# A minibinder for ferrous iron transport protein A

Ferrous iron transport protein A, here from Planctomycetota, is a small protein associated with bacterial iron uptake.

Target sequence: MLTLDQLRPGEVGEIFRIEGCDGISCRLREMGFVPGEAVRFLSKAPLGDPLSCLIQGSRIALRGSEARRVFLAPPGGSTQPSLSGAASGFPEPSGRCGSGCQQMGR

Starting binder, 90 residues: QPTFDPNSERGESTMTLKSGKTLTFTVERDGDWITFTLYNADDPKDIFFKMEQPKNELDKVEYEFDGEVLILRMFYKSGKVKEIKLSPLQ

Modelled complex:
Amino acid sequence: MLTLDQLRPGEVGEIFRIEGCDGISCRLREMGFVPGEAVRFLSKAPLGDPLSCLIQGSRIALRGSEARRVFLAPPGGSTQPSLSGAASGFPEPSGRCGSGCQQMGR
Amino acid sequence: QPTFDPNSERGESTMTLKSGKTLTFTVERDGDWITFTLYNADDPKDIFFKMEQPKNELDKVEYEFDGEVLILRMFYKSGKVKEIKLSPLQ
């Protein structure tokens, strides 16, 4: 299980899911952290937290605890091309947490 | 409602939550970037949201607190409008 905070500077990951059904998870989705979206890790602050990343053309700073909620598809060690729509090495669980979490979709 | 033009230097809005905590939102020009920050006014190192957008892509930004939710509307030169709603209480 790979999370956004585990990327190295310059690495790109594809978002697999966001953990949680609370205000933090809703805020992450509002900022563009949604399944299928690419995210690039840019840097971490000189004090080690927060982390800076690029998503949907925006540079966003996240705390380490928030970045740990962003689960990524496995990096390029897979035998399958990830961008062709082929199945990855991860079966996707049911896509949403319990029925009490309302998505503010676009 | 407050509006930020990318040729301006800084816009600011403040909200006091039911808990008594005061949040400050700033939008400011920093070179080629527009920086959006939501932080604890009593401890500015306690940042809840920080985002940067290229200055040359934006026409204007509207920002307001609606209750305890920060609403940002970014109007792009392309004609696109993006809206972000943030609840800082969680």
């Amino acid at each position: 299980m790979l999370t956004l905070d585990q990327l190295r500077p310059g690495e790109v990951g594809e978002i697999f899911r966001i953990e949680g059904c609370d205000g933090i998870s809703c805020r992450l989705r509002e900022m563009g952290f949604v399944p299928g979206e690419a995210v690039r890790f840019l840097s971490k602050a000189p004090l080690g937290d927060p982390l800076s990343c690029l998503i949907q053309g925006s540079r966003i700073a996240l705390r380490g605890s928030e970045a740990r909620r962003v689960f990524l598809a496995p990096p390029g060690g897979s035998t399958q091309p990830s961008l062709s729509g082929a199945a990855s090495g991860f079966p996707e669980p049911s896509g949403r947490c319990g029925s009490g979490c309302q998505q503010m979709g676009r | 409602q407050p509006t930020f033009d990318p040729n301006s230097e800084r816009g600011e809005s403040t909200m006091t939550l039911k808990s008594g905590k005061t949040l400050t939102f700033t939008v400011e020009r920093d070179g080629d970037w527009i920086t959006f920050t939501l932080y604890n006014a009593d401890d500015p190192k306690d940042i809840f949201f920080k985002m940067e957008q290229p200055k040359n892509e934006l026409d204007k930004v509207e920002y307001e607190f609606d209750g305890e939710v920060l609403i940002l509307r970014m109007f792009y030169k392309s004609g696109k409008v993006k809206e972000i709603k943030l609840s800082p209480l969680q």

The target's site centers on an exposed strand running through S58, R59, I60 and A61. Around it lie the loop residues Q56, G57 and R63, and a helix bearing R27, E30 and M31. The binder pairs its strand 4 with the target strand, backbone to backbone, while its strand 7 reaches target Q56 and R27.

All structures here are computed rather than measured, so every effect on binding is a prediction. Each mutant carries one swap in the binder and is compared with the running best, which is initially the starting design.

## 1. E52D

Binder E52, in strand 4, pairs its backbone with target R59, lies against that arginine and forms a salt bridge with it. E52D shortens the side chain by one carbon.

Predicted affinity is essentially unchanged, and E52 stays. Aspartate preserves all these contacts, although binder K50 no longer rests on target A61. The flexible arginine can probably meet either acid.

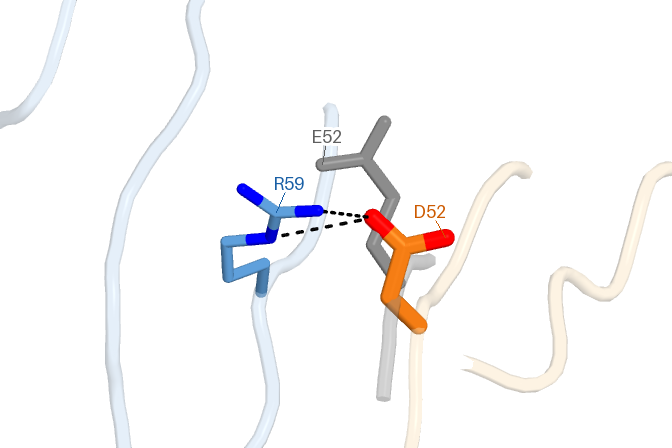
E52D beside target R59, with the old side chain in gray, the new one in orange and the target in blue. Throughout, dashed lines are the polar contacts of just the one model drawn; the text goes by what most predictions agree on, which may be fewer bonds.

## 2. E52F

E52F replaces the same glutamate, the charged partner of target R59, with an aromatic ring.

This mutant is expected to be a weaker binder and is set aside. Its placement on the target is too uncertain to assign contacts. Since aspartate serves here and phenylalanine does not, the negative charge is probably what matters.

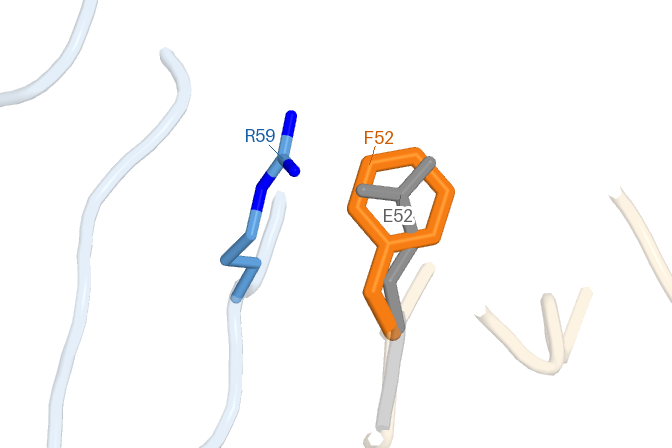
E52F near target R59, with the mutant laid onto the earlier design's pose.

## 3. K82F

In strand 7, binder K82 donates a hydrogen bond to target Q56. K82F exchanges its flexible, charged side chain for a nonpolar ring.

Predicted affinity decreases, so lysine remains. No reliable bound arrangement emerges, but phenylalanine's inability to donate a side-chain hydrogen bond is a plausible cause.

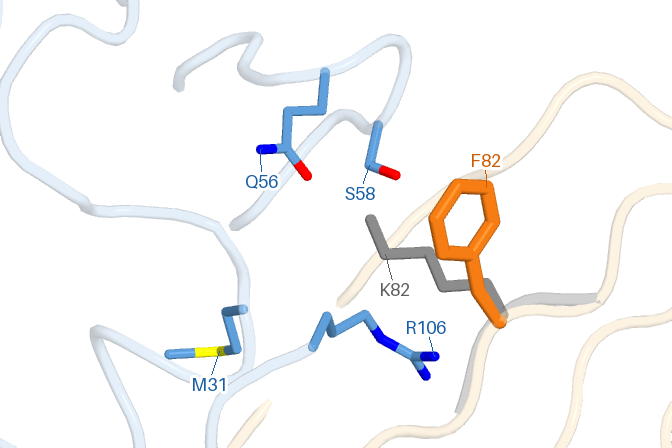
K82F overlaid on the earlier design's pose, near target M31, Q56 and S58.

## 4. Q53R

Binder Q53, in strand 4, sits against target S58 and hydrogen-bonds to it. Q53R adds length and positive charge.

The mutant is expected to bind about as well as the running best and is not kept. Arginine maintains the S58 contacts and adds a hydrogen bond to the backbone of target Q56, while binder L89 settles against target R27. These additions bring no evident benefit.

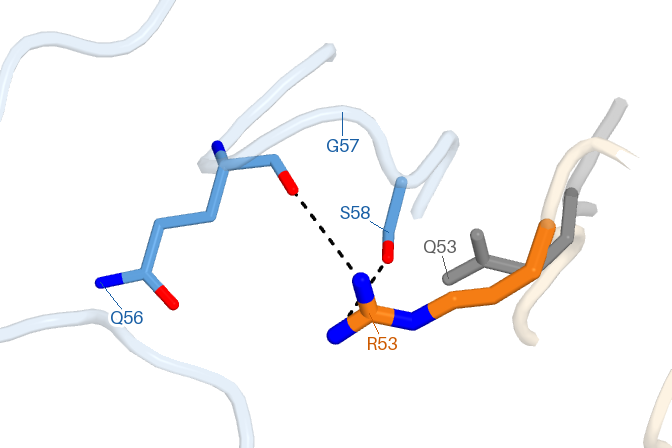
Q53R with target Q56, G57 and S58.

## 5. P54H

Further along strand 4, binder P54 only grazes target G57. P54H removes proline's backbone constraint and introduces an imidazole ring.

Predicted affinity holds level, and proline stays. The histidine finds no lasting partner on the target, suggesting that this position is peripheral.

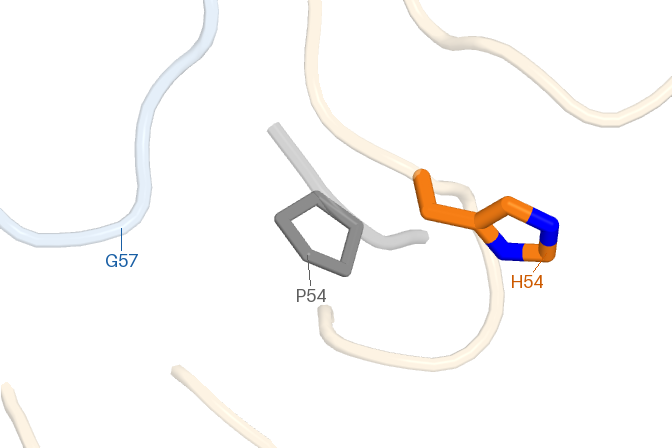
P54H and target G57.

## 6. I84Y

Binder I84, in strand 7, makes marginal contact with E30 on the target helix. I84Y substitutes a larger, aromatic side chain.

A weaker binder is expected, and isoleucine is retained. The modeled complex is unreliable, so contacts cannot explain the loss. Tyrosine may be too bulky for the space beside the helix.

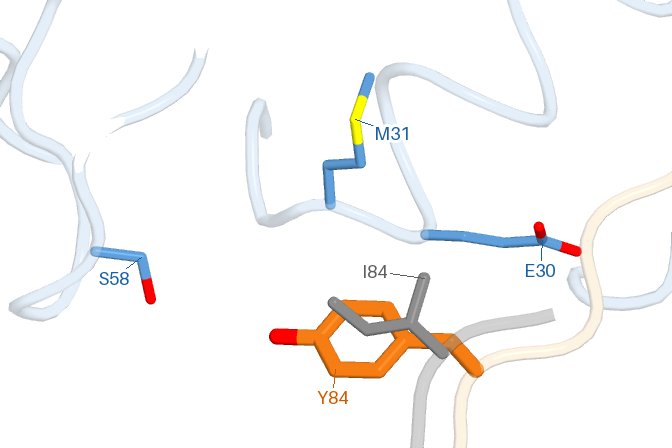
I84Y with target E30, M31 and S58.

## 7. Q53H

Q53H puts a compact polar ring in place of the binder glutamine that touches and hydrogen-bonds to target S58.

Predicted affinity increases, and this mutant becomes the running best. H53 keeps a hydrogen bond to S58 and now lies against target G57. Glycine leaves its backbone exposed, and a flat ring may fit that surface better than the flexible chain of glutamine or arginine.

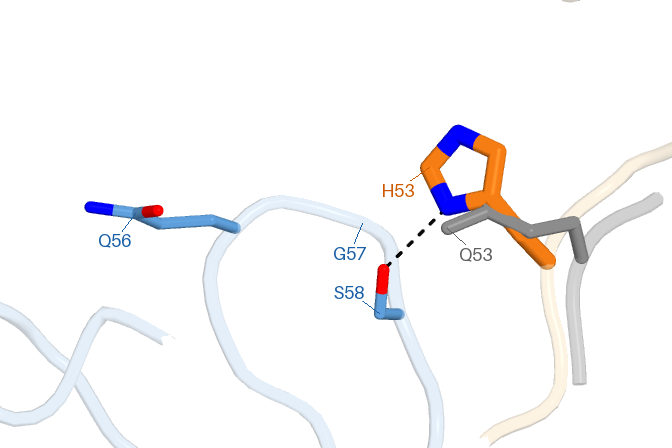
Q53H beside target Q56, G57 and S58.

## 8. I47L

Binder I47, in the loop before strand 4, hydrogen-bonds through its backbone to target R63. I47L moves the side chain's branch point.

There is no appreciable change in predicted affinity, and the swap is dropped. L47 only brushes R63, while the backbone of binder F48 gains a hydrogen bond to target R27. The loss and gain may offset each other.

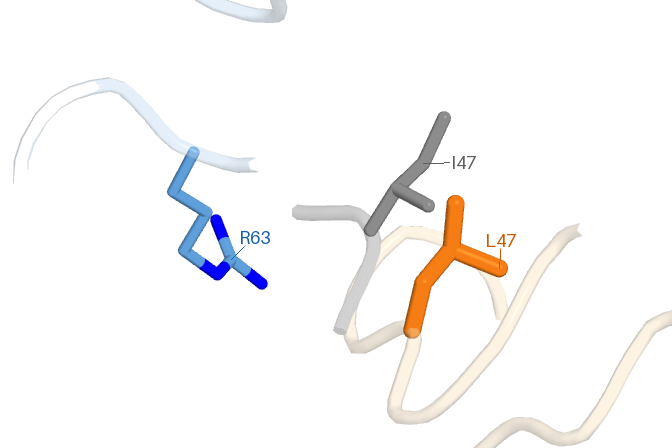
I47L next to target R63.

## 9. K82R

Binder K82 reaches target Q56 with its terminal amine. K82R keeps the charge but spreads it over a guanidinium group.

The mutant is expected to be a stronger binder, making Q53H + K82R the running best. R82 hydrogen-bonds to target S58 instead, and the backbone of binder F48 engages target R27. Arginine's longer reach and broader array of donors probably suit this polar patch.

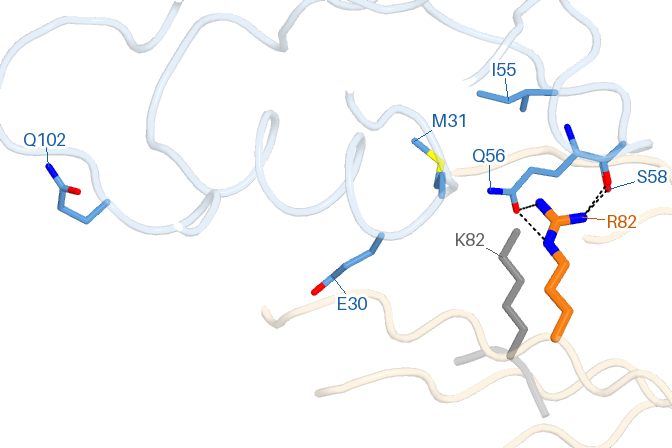
K82R among target residues including M31, I55, Q56 and S58.

## 10. K50R

Binder K50, in strand 4, pairs backbone to backbone with target A61. K50R exchanges one long, basic side chain for another.

Predicted affinity stays about the same, and lysine is kept. R50 preserves the pairing and leans on A61, but binder F48 loses its backbone bond to target R27. Unlike at position 82, the guanidinium finds no hydrogen-bond partner on the target, which may be why it adds nothing.

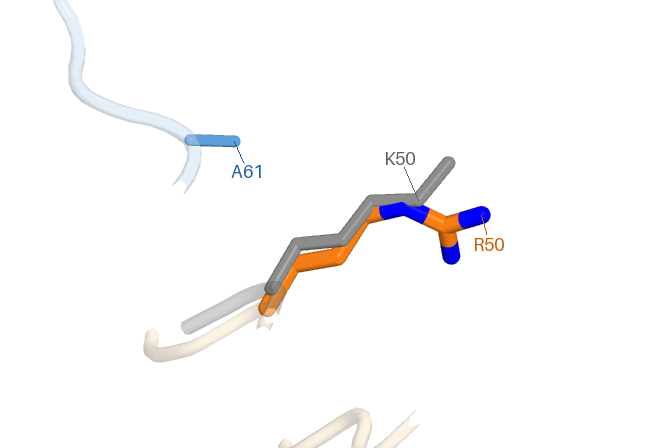
K50R beside target A61.

## 11. R82Y

R82Y replaces the binder arginine that hydrogen-bonds to target S58 with a neutral ring bearing a hydroxyl.

Predicted affinity decreases sharply, so R82 stays. The mutant cannot be placed on the target with confidence. Taken with K82F, this suggests that an aromatic ring, even one with a donor, cannot stand in for a long, positive side chain.

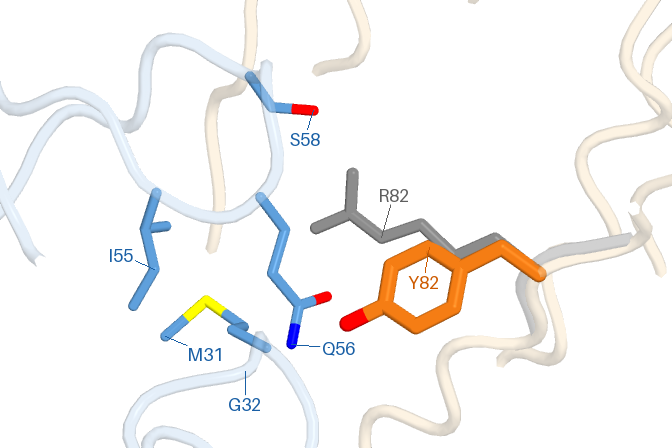
R82Y laid onto the earlier design's pose, near target M31, G32, I55, Q56 and S58.

## 12. K50Y

Binder K50 holds target A61 through its backbone. K50Y gives this position an uncharged aromatic side chain with a polar tip.

The expected binding strength is comparable, and the running best stands. Y50 retains the backbone bond and rests against A61. Positive charge appears dispensable here.

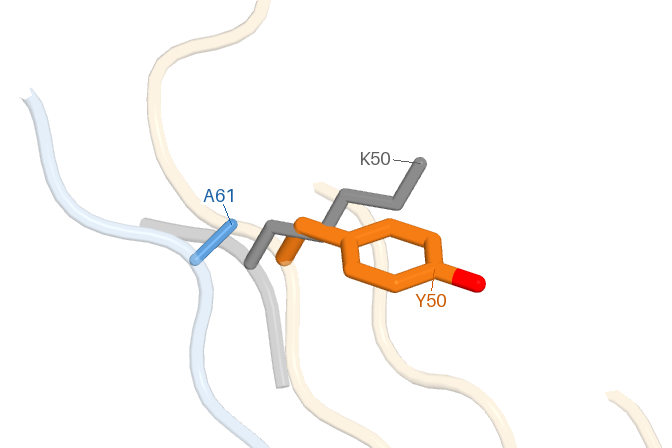
K50Y with target A61.

## 13. K50I

K50I places a branched, nonpolar residue, of a kind common in strands, at the binder position paired with target A61.

This mutant is expected to be a weaker binder and is not carried forward. The backbone bond survives, so the contacts leave the decline unexplained. Lysine, arginine and tyrosine all end in polar groups, which may suit a partly solvent-exposed position.

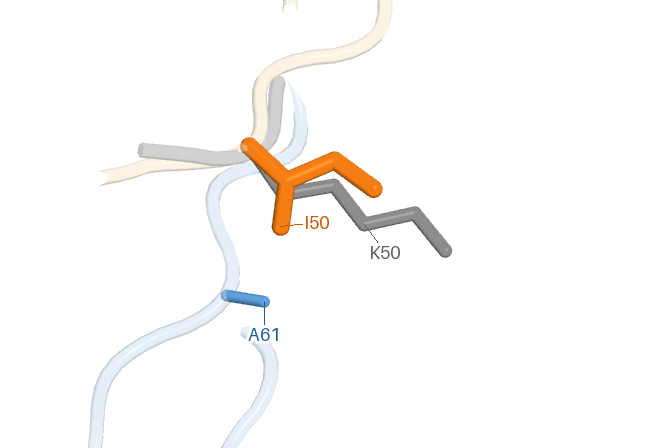
K50I next to target A61.

## 14. W33D

Binder W33, in strand 3, lays its side chain against target R59. W33D trades the large indole for a small acid.

Predicted affinity is much as before, and tryptophan remains. D33 forms a salt bridge with R59. Arginine can partner either an aromatic face or a carboxylate, and here one interaction seems to compensate for the other.

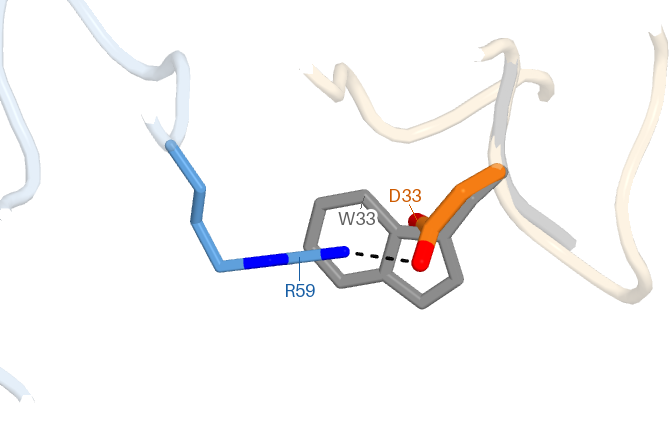
W33D beside target R59.

## 15. K85L

In strand 7, binder K85 has only slight contact with target E30. K85L replaces its charged side chain with a hydrophobic one.

The swap is predicted to be neutral for binding and is not adopted. The L85 backbone hydrogen-bonds to E30, and binder I84 closes against the same glutamate. A closer approach to E30 is apparently not enough by itself.

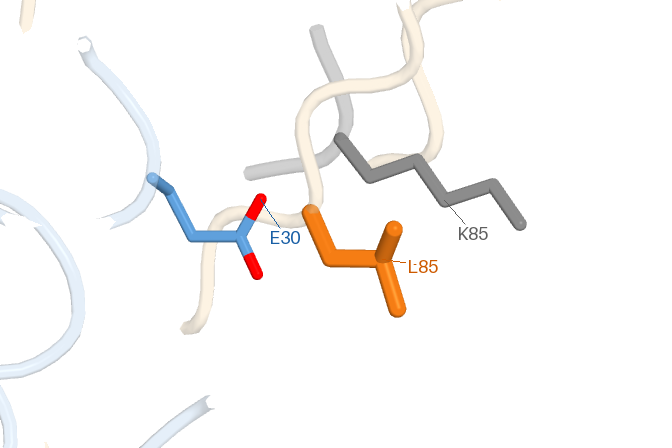
K85L near target E30.

## 16. R82S

Binder R82 extends to target S58 and hydrogen-bonds to it. R82S leaves a short, neutral side chain that is still polar.

A much weaker binder is expected, and arginine is retained. S82 makes no persistent contact with the target. Because small and bulky neutral residues both fare poorly, the position probably needs reach and positive charge together.

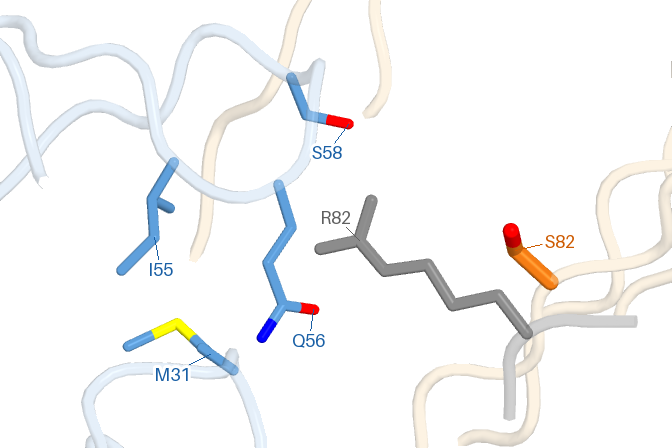
R82S with target M31, I55, Q56 and S58.

## 17. K50M

K50M keeps the unbranched shape of the binder lysine paired with target A61 but removes its amine.

Predicted affinity decreases, leaving the running best as it is. M50 maintains the pairing and touches A61, while binder I47 loses its backbone bond to target R63. That loss may contribute, but the lack of a polar tip better fits both methionine and isoleucine.

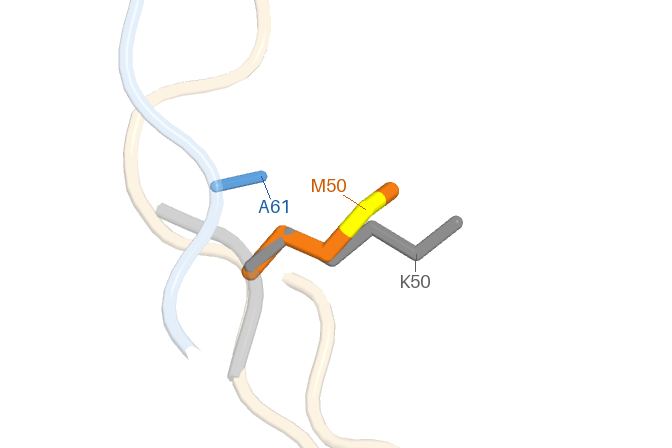
K50M alongside target A61.

## 18. F48D

Binder F48, at the start of strand 4, hydrogen-bonds to target R27 through its backbone. F48D replaces the phenyl ring with a carboxylate.

Predicted affinity increases greatly, and the swap joins the running best. D48 forms a salt bridge with R27, and its backbone bonds to both R27 and target R63. Elsewhere, binder I84 presses on target E30, and the backbone of binder K85 hydrogen-bonds to it. An acid probably complements the neighboring arginines as phenylalanine cannot, and may help seat strand 7 against the helix.

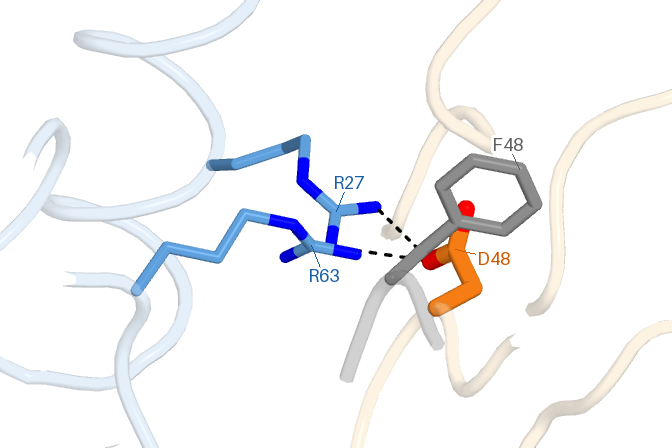
F48D with target R27 and R63.

## What the target wants from a binder

The best design overall is F48D + Q53H + K82R, which is expected to be a far stronger binder than the start. Its interface is modeled with confidence.

Final sequence: QPTFDPNSERGESTMTLKSGKTLTFTVERDGDWITFTLYNADDPKDIDFKMEHPKNELDKVEYEFDGEVLILRMFYKSGKVREIKLSPLQ

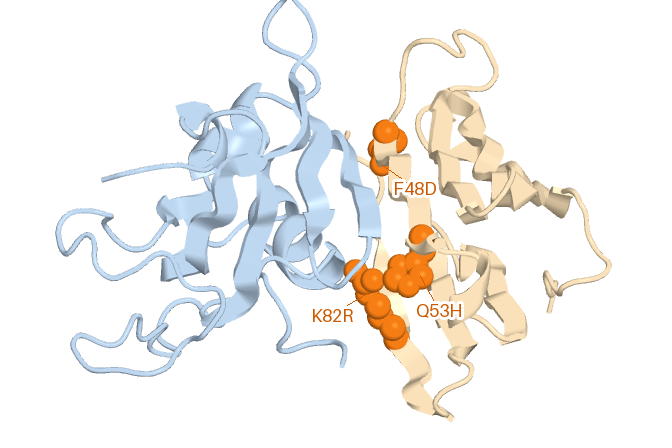
The whole final complex, with the target in pale blue, the binder in pale orange and side chains that differ from the start as orange spheres.

The predictions favor a binder that extends the target's sheet, pairing the backbones of binder positions 50 and 52 with target A61 and R59. Nonpolar side chains flank this pairing: binder F49 and L86 cover target M31, and binder M51 meets target S58 and I60. These residues are not varied, so their importance is inferred from contacts alone.

The target's arginines favor acidic partners: aspartate at binder position 48 for R27, and either glutamate or aspartate at 52 for R59. Binder position 33 can meet R59 with tryptophan or aspartate. Around target S58, the preference is for histidine at binder position 53, fitted against target G57, and a long, positive donor at 82. Arginine serves best there, and in the final complex it also hydrogen-bonds to the backbone of target M31.

In the binder, the predictions argue against aromatic or short neutral residues at 82, phenylalanine in place of the acid at 52, tyrosine at 84, and side chains without a polar tip at 50. Extra contacts alone do not reliably raise predicted affinity, and the largest gain comes from matching the target's charge at R27.